Student: The target is an acetyltransferase from Pseudomonadota.

Target sequence: MSGLLLVGGGGHCRSCIDVIEADARYTIRGVVDRQPAAVADLLGYPLLGDDAMLASLLERERNALVTVGQIKSAEARIRLYSLLKSVDAVLPSIVSPHAYVSKHAGMGEGTVVFHGGIVNARAFIGRNCIVNSRALIEHDAVVGDHSHISTGALVNGSCHIGNGTFVGSGAVVHNGVKIGSGCVIAAGAVVKNDVPDGTLMRGDQ

Starting minibinder: MTRVERELEPFKQFFLEVLRKAEDAGYEVFEGVTAERVERYTLREFLERFSDLFSFSPRFRELLRRFRAQ

Computed backbone of the complex, before any changes:
């Protein structure tokens, strides 16, 4: 099996570890974190250093994954993705064996589909995305790069979600809605109308 | 066009549809990647650049293996 380096050692990393272990296509080499002294409990995997070590750690085995979560902003994920690309990392997509991704869909590098996630026919998910546990991406929907569709969120058919957008846990995006880039959609929100770039949406819209 | 090529061509056409739909909505799927540019690639050029978009699919991986073997 090919080795995989994880970049970011927080709670989201532990969730990624569980999916990667279940998928069983990669051996986790260990974790890199920019603040190593603050890292706790990596489920038995080694902490290999900080971001400065990336070039040397990826010299021979180039597979890496961004394992930093996204709640308020995609900035950290985008920065780490760009850093990994600058050192010629290969960022595989990871799909839980308990998820379903249609053979008629597409998804970009570095995207993870967690347990129970569903990506339906002709959906397209960008690069470095989180399709979290039990999230549903319906037919023909498009999700932009660096976006997080959180636990149990439903993106209905033909929706467009921009880059760097967070769709909160259990949110429902109505059919055909366009949500811009850099948005934060609150958990449980119902999005009925298009949402401009940079919007922080609280409940019911 | 070989049978394998006919089975792979729909992946290029799907990606083109995604790019065109995004452009019509005023949104860029990948920086610097336009439907116009991708349309001009041969199937081989497309696969060299974008095959990873479908690498999760065992069927796609099998088709790609057969394509590379011919």
């Amino acid at each position: 099996m090919s080795g995989l380096l994880l970049v970011g050692g927080g709670g989201h990393c532990r969730s990624c570890i569980d999916v990667i272990e279940a998928d069983a296509r990669y051996t986790i080499r260990g974790v890199v974190d920019r603040q190593p002294a603050a890292v706790a409990d990596l489920l038995g995997y080694p902490l290999l250093g900080d971001d400065a070590m990336l070039a040397s750690l990826l010299e021979r085995e180039r597979n890496a994954l961004v394992t930093v979560g996204q709640i308020k902003s995609a900035e950290a994920r985008i920065r780490l993705y760009s850093l990994l690309k600058s050192v010629d990392a290969v960022l595989p997509s990871i799909v839980s064996p308990h998820a379903y991704v249609s053979k008629h869909a597409g998804m970009g590098e570095g995207t993870v589909v967690f347990h129970g996630g569903i990506v339906n026919a002709r959906a397209f998910i960008g690069r470095n995305c989180i399709v979290n546990s039990r999230a549903l991406i319906e037919h023909d929907a498009v999700v932009g790069d660096h976006s997080h569709i959180s636990t149990g969120a439903l993106v209905n058919g033909s929706c467009h979600i921009g880059n760097g957008t967070f769709v909160g846990s259990g949110a429902v995006v109505h059919n055909g809605v366009k949500i811009g880039s850099g948005c934060v959609i609150a958990a449980g929100a119902v999005v009925k109308n298009d949402v401009p770039d940079g919007t922080l949406m609280r409940g019911d819209q | 066009m070989t049978r394998v090529e006919r089975e792979l061509e729909p992946f290029k056409q799907f990606f083109l549809e995604v790019l065109r739909k995004a452009e019509d909505a005023g949104y860029e799927v990948f920086e610097g990647v336009t439907a116009e540019r991708v349309e001009r690639y041969t199937l081989r050029e497309f696969l060299e650049r974008f095959s990873d978009l479908f690498s999760f699919s065992p069927r796609f991986r099998e088709l790609l293996r057969r394509f590379r073997a011919q």

Tutor: Every structure and every effect on binding here comes from computation, not experiment.

Student: What happens on mutating the binder's phenylalanine 56 to asparagine?

Tutor: It scores level with the start, which remains the working design. In its loop, Phe56 packs against the target's Val101, Ala105, Gly106 and Met107. Asparagine keeps Val101 and hydrogen-bonds to the backbone of Ser102 and Ala105, while binder Phe54 loses target Gly106. The new bonds seem to offset the lost packing.

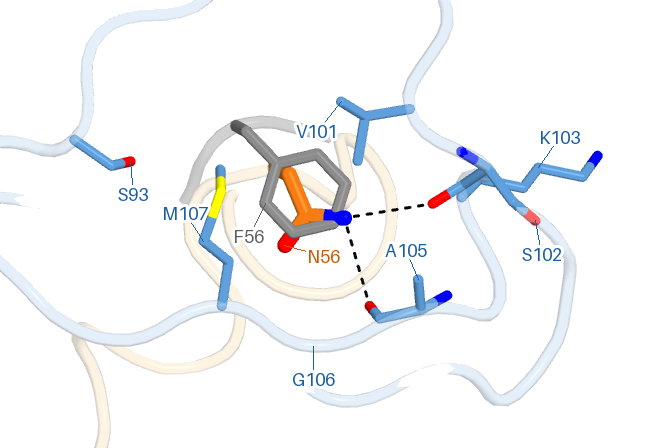
Phenylalanine 56 (old, gray) to asparagine (new, orange), with target Val101, Ser102 and Ala105 in blue. Only one of the repeated predictions is pictured each time, with dashes for its possible hydrogen bonds; the text counts only contacts that most of the models share.

Student: How about phenylalanine 14 to histidine, glutamate 31 to leucine and phenylalanine 56 to tyrosine?

Tutor: That scores far below the working design, with no reliable placement on the target. Phe14, in helix 1, lies against target Ala105, Arg122 and Phe124, while loop residue Glu31 has no stable partner. Making both contacting rings more polar may hurt, but the effects cannot be separated.

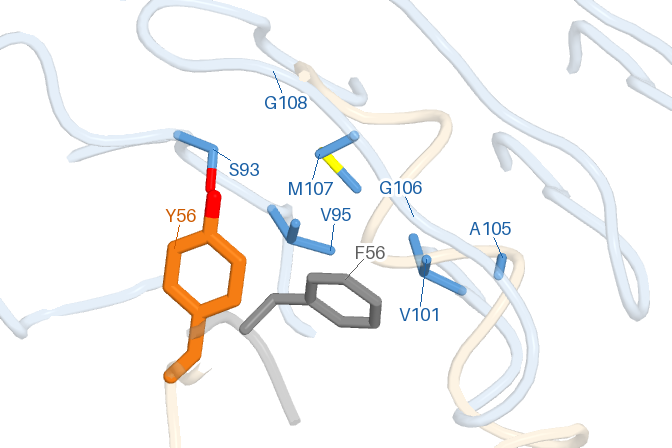
Phenylalanine 56 to tyrosine, overlaid on the earlier pose near target Val101 and Met107.

Student: And phenylalanine 14 to histidine with glutamate 17 to arginine?

Tutor: This variant scores below the working design, and its docking is uncertain. Glu17, also in helix 1, forms a salt bridge with target Arg122. Arginine would turn attraction into repulsion, though His14 may share the blame.

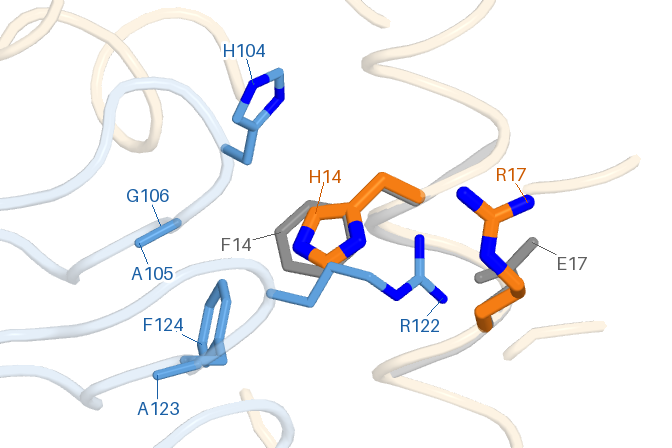
Phenylalanine 14 to histidine and glutamate 17 to arginine, overlaid on the earlier pose beside target Arg122 and Phe124.

Student: Lysine 21 to histidine, plus phenylalanine 56 to aspartate?

Tutor: The pair scores far below, without a trustworthy pose. Lys21, in helix 1, only grazes target Asp140 and His160. Since neutral asparagine is tolerated at 56, aspartate's charge may be costly there, as may losing the positive charge at 21.

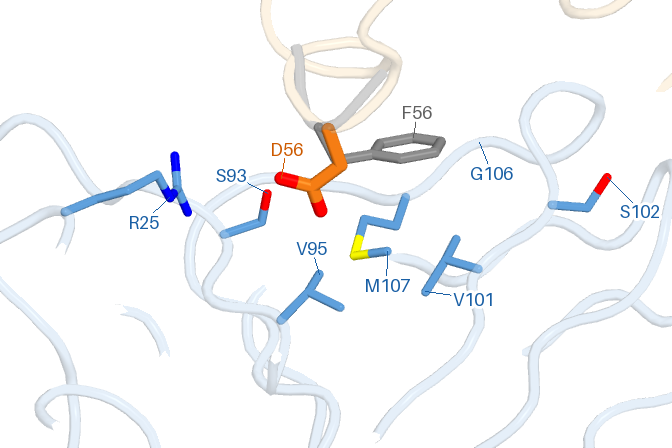
Phenylalanine 56 to aspartate, overlaid on the earlier pose near target Val101 and Met107.

Student: What of phenylalanine 14 to leucine, aspartate 52 to serine and phenylalanine 56 to tyrosine?

Tutor: They score below the working design. Serine would remove the like-charge pairing of Asp52, in helix 3, with target Glu109, but two packing rings change too. The complex is too uncertain to single out a cause.

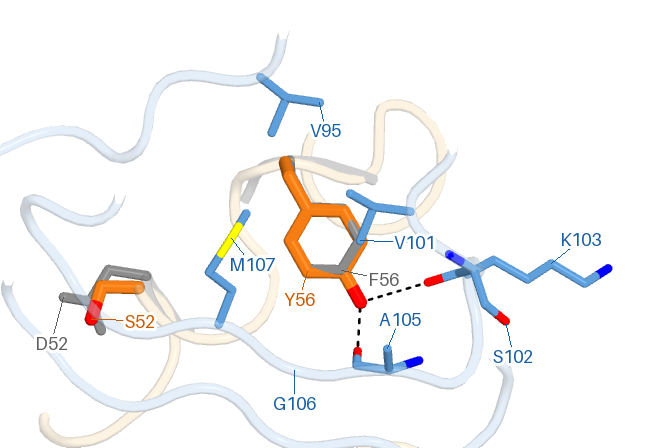
Phenylalanine 56 to tyrosine and aspartate 52 to serine, with target Val101, Ala105 and Met107.

Student: Lysine 21 to arginine, alone?

Tutor: It scores above the start and becomes the working design. Like lysine, arginine brushes target Asp140, now with Val142 and Ser158 in place of His160. Its broad charged tip may suit the aspartate, but such light contacts hardly explain the gain.

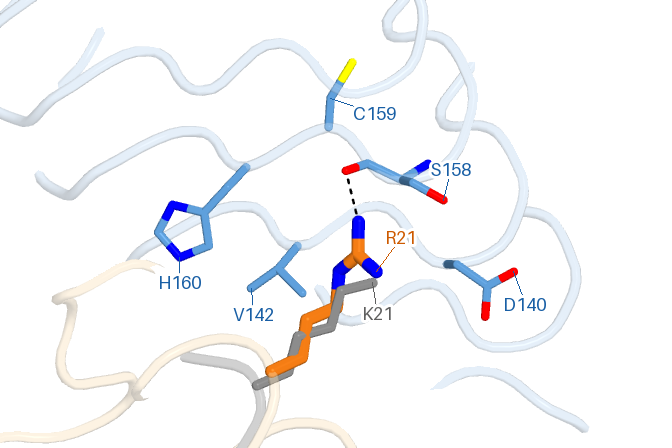
Lysine 21 to arginine, with target Asp140, Val142 and Ser158.

Student: Tyrosine 27 to phenylalanine, phenylalanine 30 to leucine and leucine 53 to valine?

Tutor: Together they score far above the working design, and all are carried forward. Loop residue Tyr27 rests on target His160 and Gly180, whereas phenylalanine spreads over Val142, Gly144, His160, Ile161 and Gly162. Leu30 keeps target Phe124 and Arg127, trading Asp145 for Gly126. In helix 3, Val53 retains target Phe124 and a backbone bond to Met107, and adds Gly106.

Binder Glu28 also gains a backbone hydrogen bond to target Asn163, and binder Val29 packs on target Val142 and pairs backbones with Asp145. Smaller side chains may let the loop settle closer, though no single mutation can take the credit.

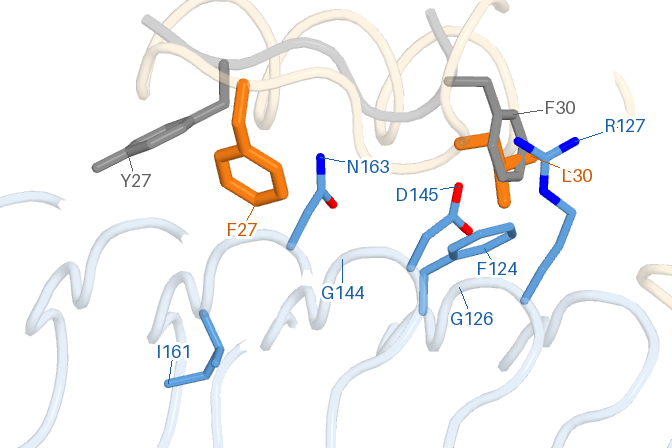
Tyrosine 27 to phenylalanine and phenylalanine 30 to leucine, with target Phe124, Arg127, Gly144 and Ile161.

Student: Glutamate 17 to alanine?

Tutor: Alanine scores below the working design. The salt bridge to target Arg122 gives way to a faint touch, and binder Phe27 loses target Gly144. Binder Asp52 gains a hydrogen bond to target Glu109's backbone, apparently too little to replace the charge pair.

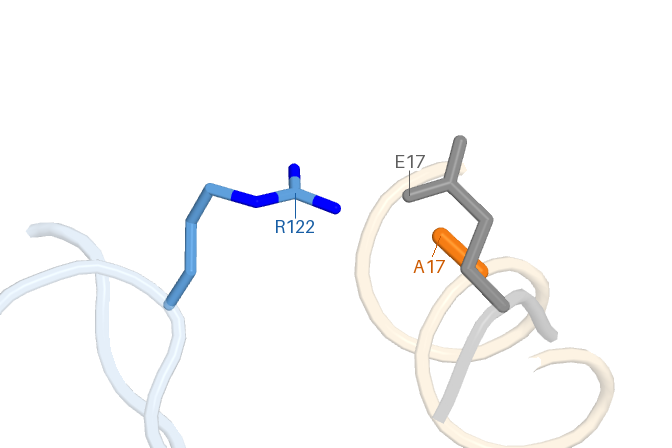
Glutamate 17 to alanine, beside target Arg122.

Student: Serine 55 to tyrosine?

Tutor: The variant scores below the working design. This loop serine skims target Ser93, and tyrosine finds no lasting partner. Binder Asp52 moves against target Glu109, while binder Phe27 and Glu31 lose target Gly144 and Arg127, respectively. The bulk may shift the binder without adding packing of its own.

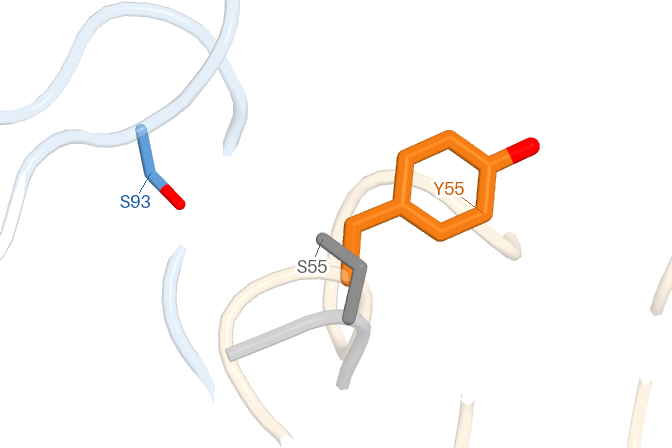
Serine 55 to tyrosine, near target Ser93.

Student: Phenylalanine 15 to glutamate with aspartate 52 to glutamate?

Tutor: That scores far below, and no dependable pose emerges. Phe15, in helix 1, packs against target Phe124, a hydrophobic contact that a charge would probably spoil. Glu52 meanwhile preserves the negative charge that sat near target Glu109.

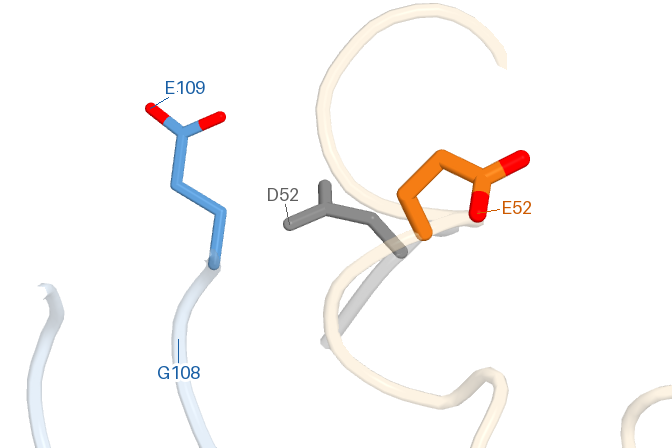
Aspartate 52 to glutamate, overlaid on the earlier pose near target Gly108 and Glu109.

Student: Leucine 30 to isoleucine and phenylalanine 54 to tyrosine?

Tutor: These conservative mutations score far below the working design, leaving the placement unresolved. Leu30 fits against target Phe124, Gly126 and Arg127, and Phe54, in helix 3, covers target Gly106. Either the shifted branch or the added hydroxyl could upset a close fit.

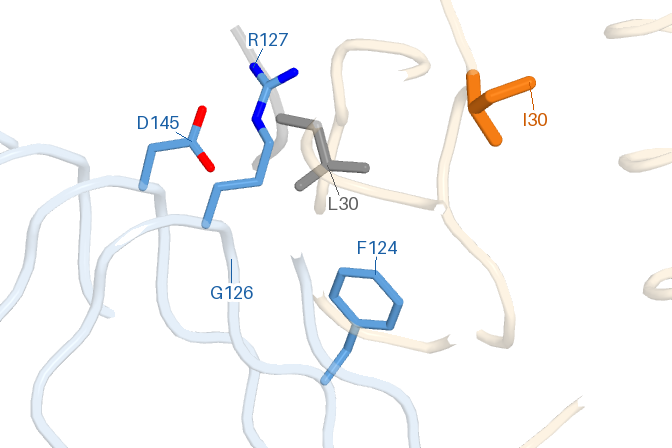
Leucine 30 to isoleucine, overlaid on the earlier pose by target Phe124, Gly126 and Arg127.

Student: Phenylalanine 14 to leucine, valine 18 to aspartate and phenylalanine 27 to histidine?

Tutor: This trio scores far below, with no credible docking. Val18, in helix 1, packs on target Phe124, where aspartate would likely bury a charge. Phe14 and Phe27 also give up their nonpolar rings, so several contacts are at risk.

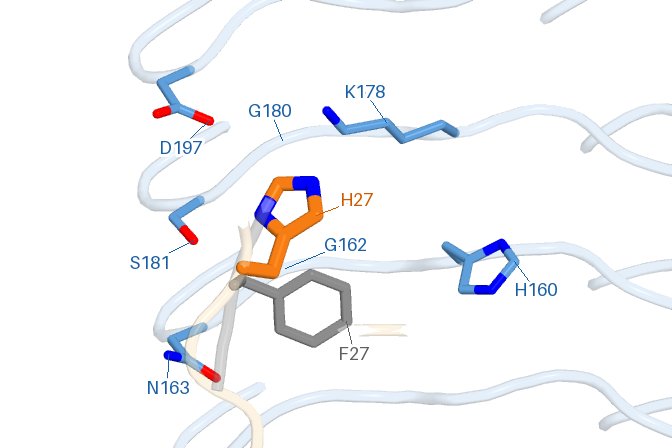
Phenylalanine 27 to histidine, overlaid on the earlier pose near target His160, Gly162 and Asn163.

Student: Phenylalanine 27 back to tyrosine, with phenylalanine 54 to glutamine?

Tutor: The result scores far below the working design, and the pose is doubtful. The hydroxyl may not fit where Phe27 meets target Val142 and Ile161, and glutamine removes the flat ring covering target Gly106. Either could matter.

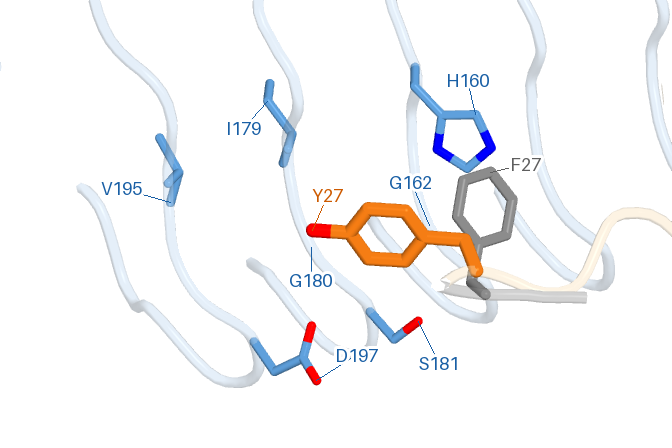
Phenylalanine 27 to tyrosine, with target His160, Gly162 and Gly180.

Student: Valine 53 to tryptophan and phenylalanine 54 to histidine?

Tutor: They score far below, with no settled arrangement. Tryptophan may be too large to preserve the backbone bond to target Met107, and histidine brings polarity to target Gly106. Every variant replacing Phe54 fares badly, but none changes it alone.

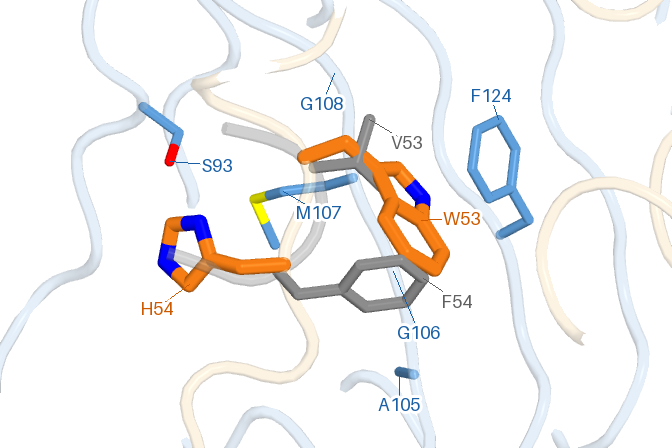
Valine 53 to tryptophan and phenylalanine 54 to histidine, overlaid on the earlier pose near target Gly106, Met107 and Phe124.

Student: Alanine 22 to leucine?

Tutor: Leucine scores far below the working design. From helix 1 it packs on target Val142, which alanine merely brushes. But binder Phe27 loses target Val142 and Gly144 while picking up Lys178, and binder Val29 loses target Phe124. The larger side chain appears to wedge the loop away.

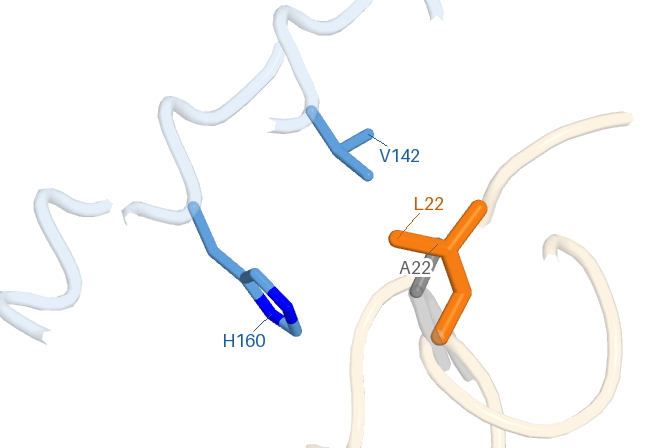
Alanine 22 to leucine, with target Val142 and His160.

Student: Phenylalanine 56 to histidine and serine 57 to asparagine?

Tutor: This scores above the working design and replaces it. His56 keeps target Val101 and swaps its other packing for hydrogen bonds to the backbone of Ser102 and Ala105. Where Ser57 has no steady partner, Asn57 packs on target Lys103 and bonds to its backbone. Binder Phe14 loses target Phe124, but two like-charge pairings also disappear: binder Asp52 with target Glu109, and binder Arg61 with target Arg25.

Asparagine at 56 makes the same bonds without a gain, which hints that Asn57 matters, though neither mutation is tested alone.

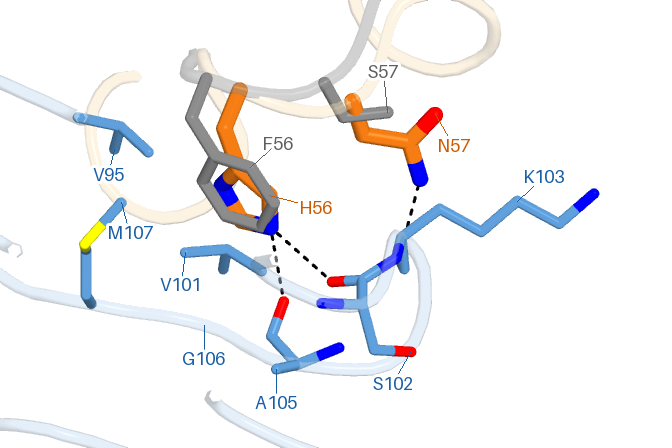
Phenylalanine 56 to histidine and serine 57 to asparagine, with target Ser102, Lys103 and Ala105.

Student: Leucine 30 to lysine?

Tutor: It scores far below the working design. Lysine loses target Phe124 and Gly126 and puts a positive charge beside Arg127. Binder Arg21, Phe27 and Val29 also shed contacts, and binder Asp52 again approaches target Glu109. Repulsion and lost hydrophobic packing probably both contribute.

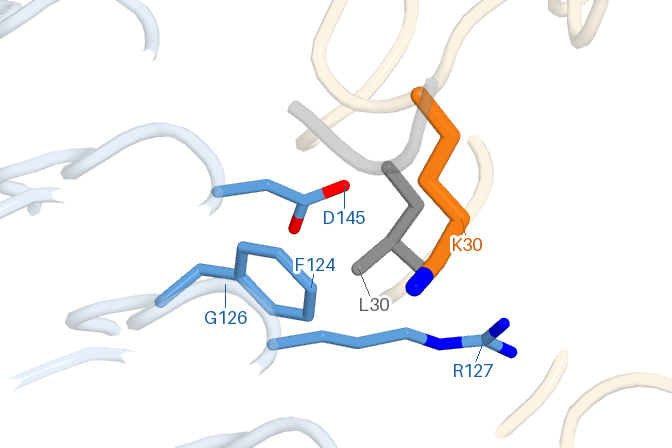
Leucine 30 to lysine, with target Phe124, Gly126 and Arg127.

Student: Which design is best overall?

Tutor: The one carrying Arg21, Phe27, Leu30, Val53, His56 and Asn57. It scores far above the start, with a confidently predicted interface.

Final sequence: MTRVERELEPFKQFFLEVLRRAEDAGFEVLEGVTAERVERYTLREFLERFSDVFSHNPRFRELLRRFRAQ

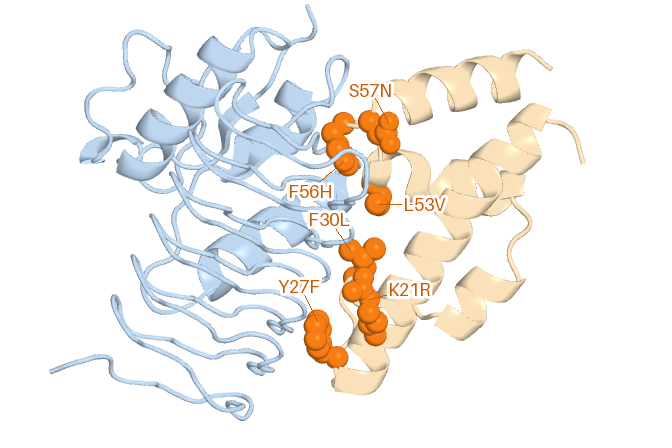
The final complex, with the target pale blue, the binder pale orange and side chains that differ from the start as orange spheres.

Student: What does this target want from a binder?

Tutor: The predictions favor hydrophobic side chains around target Phe124, supplied by binder Phe15, Val18, Val29, Leu30 and Val53. They also favor nonpolar rings at binder positions 14, 27 and 54, over target Ala105, Val142 and Gly106 respectively, though that evidence comes from combined mutations.

Charges should be complementary: in the final model, binder Glu17 forms a salt bridge with target Arg122, and binder Arg21 with target Asp140. The exposed backbone of the target's loops suits hydrogen bonding, from neutral polar side chains at binder 56 and 57 and from the binder's backbone at 28, 29, 31 and 53.

For predicted binding, avoid extra bulk at binder 22 and 55, losing the acid at 17, and charges in the hydrophobic patch, particularly a positive one at 30 beside target Arg127.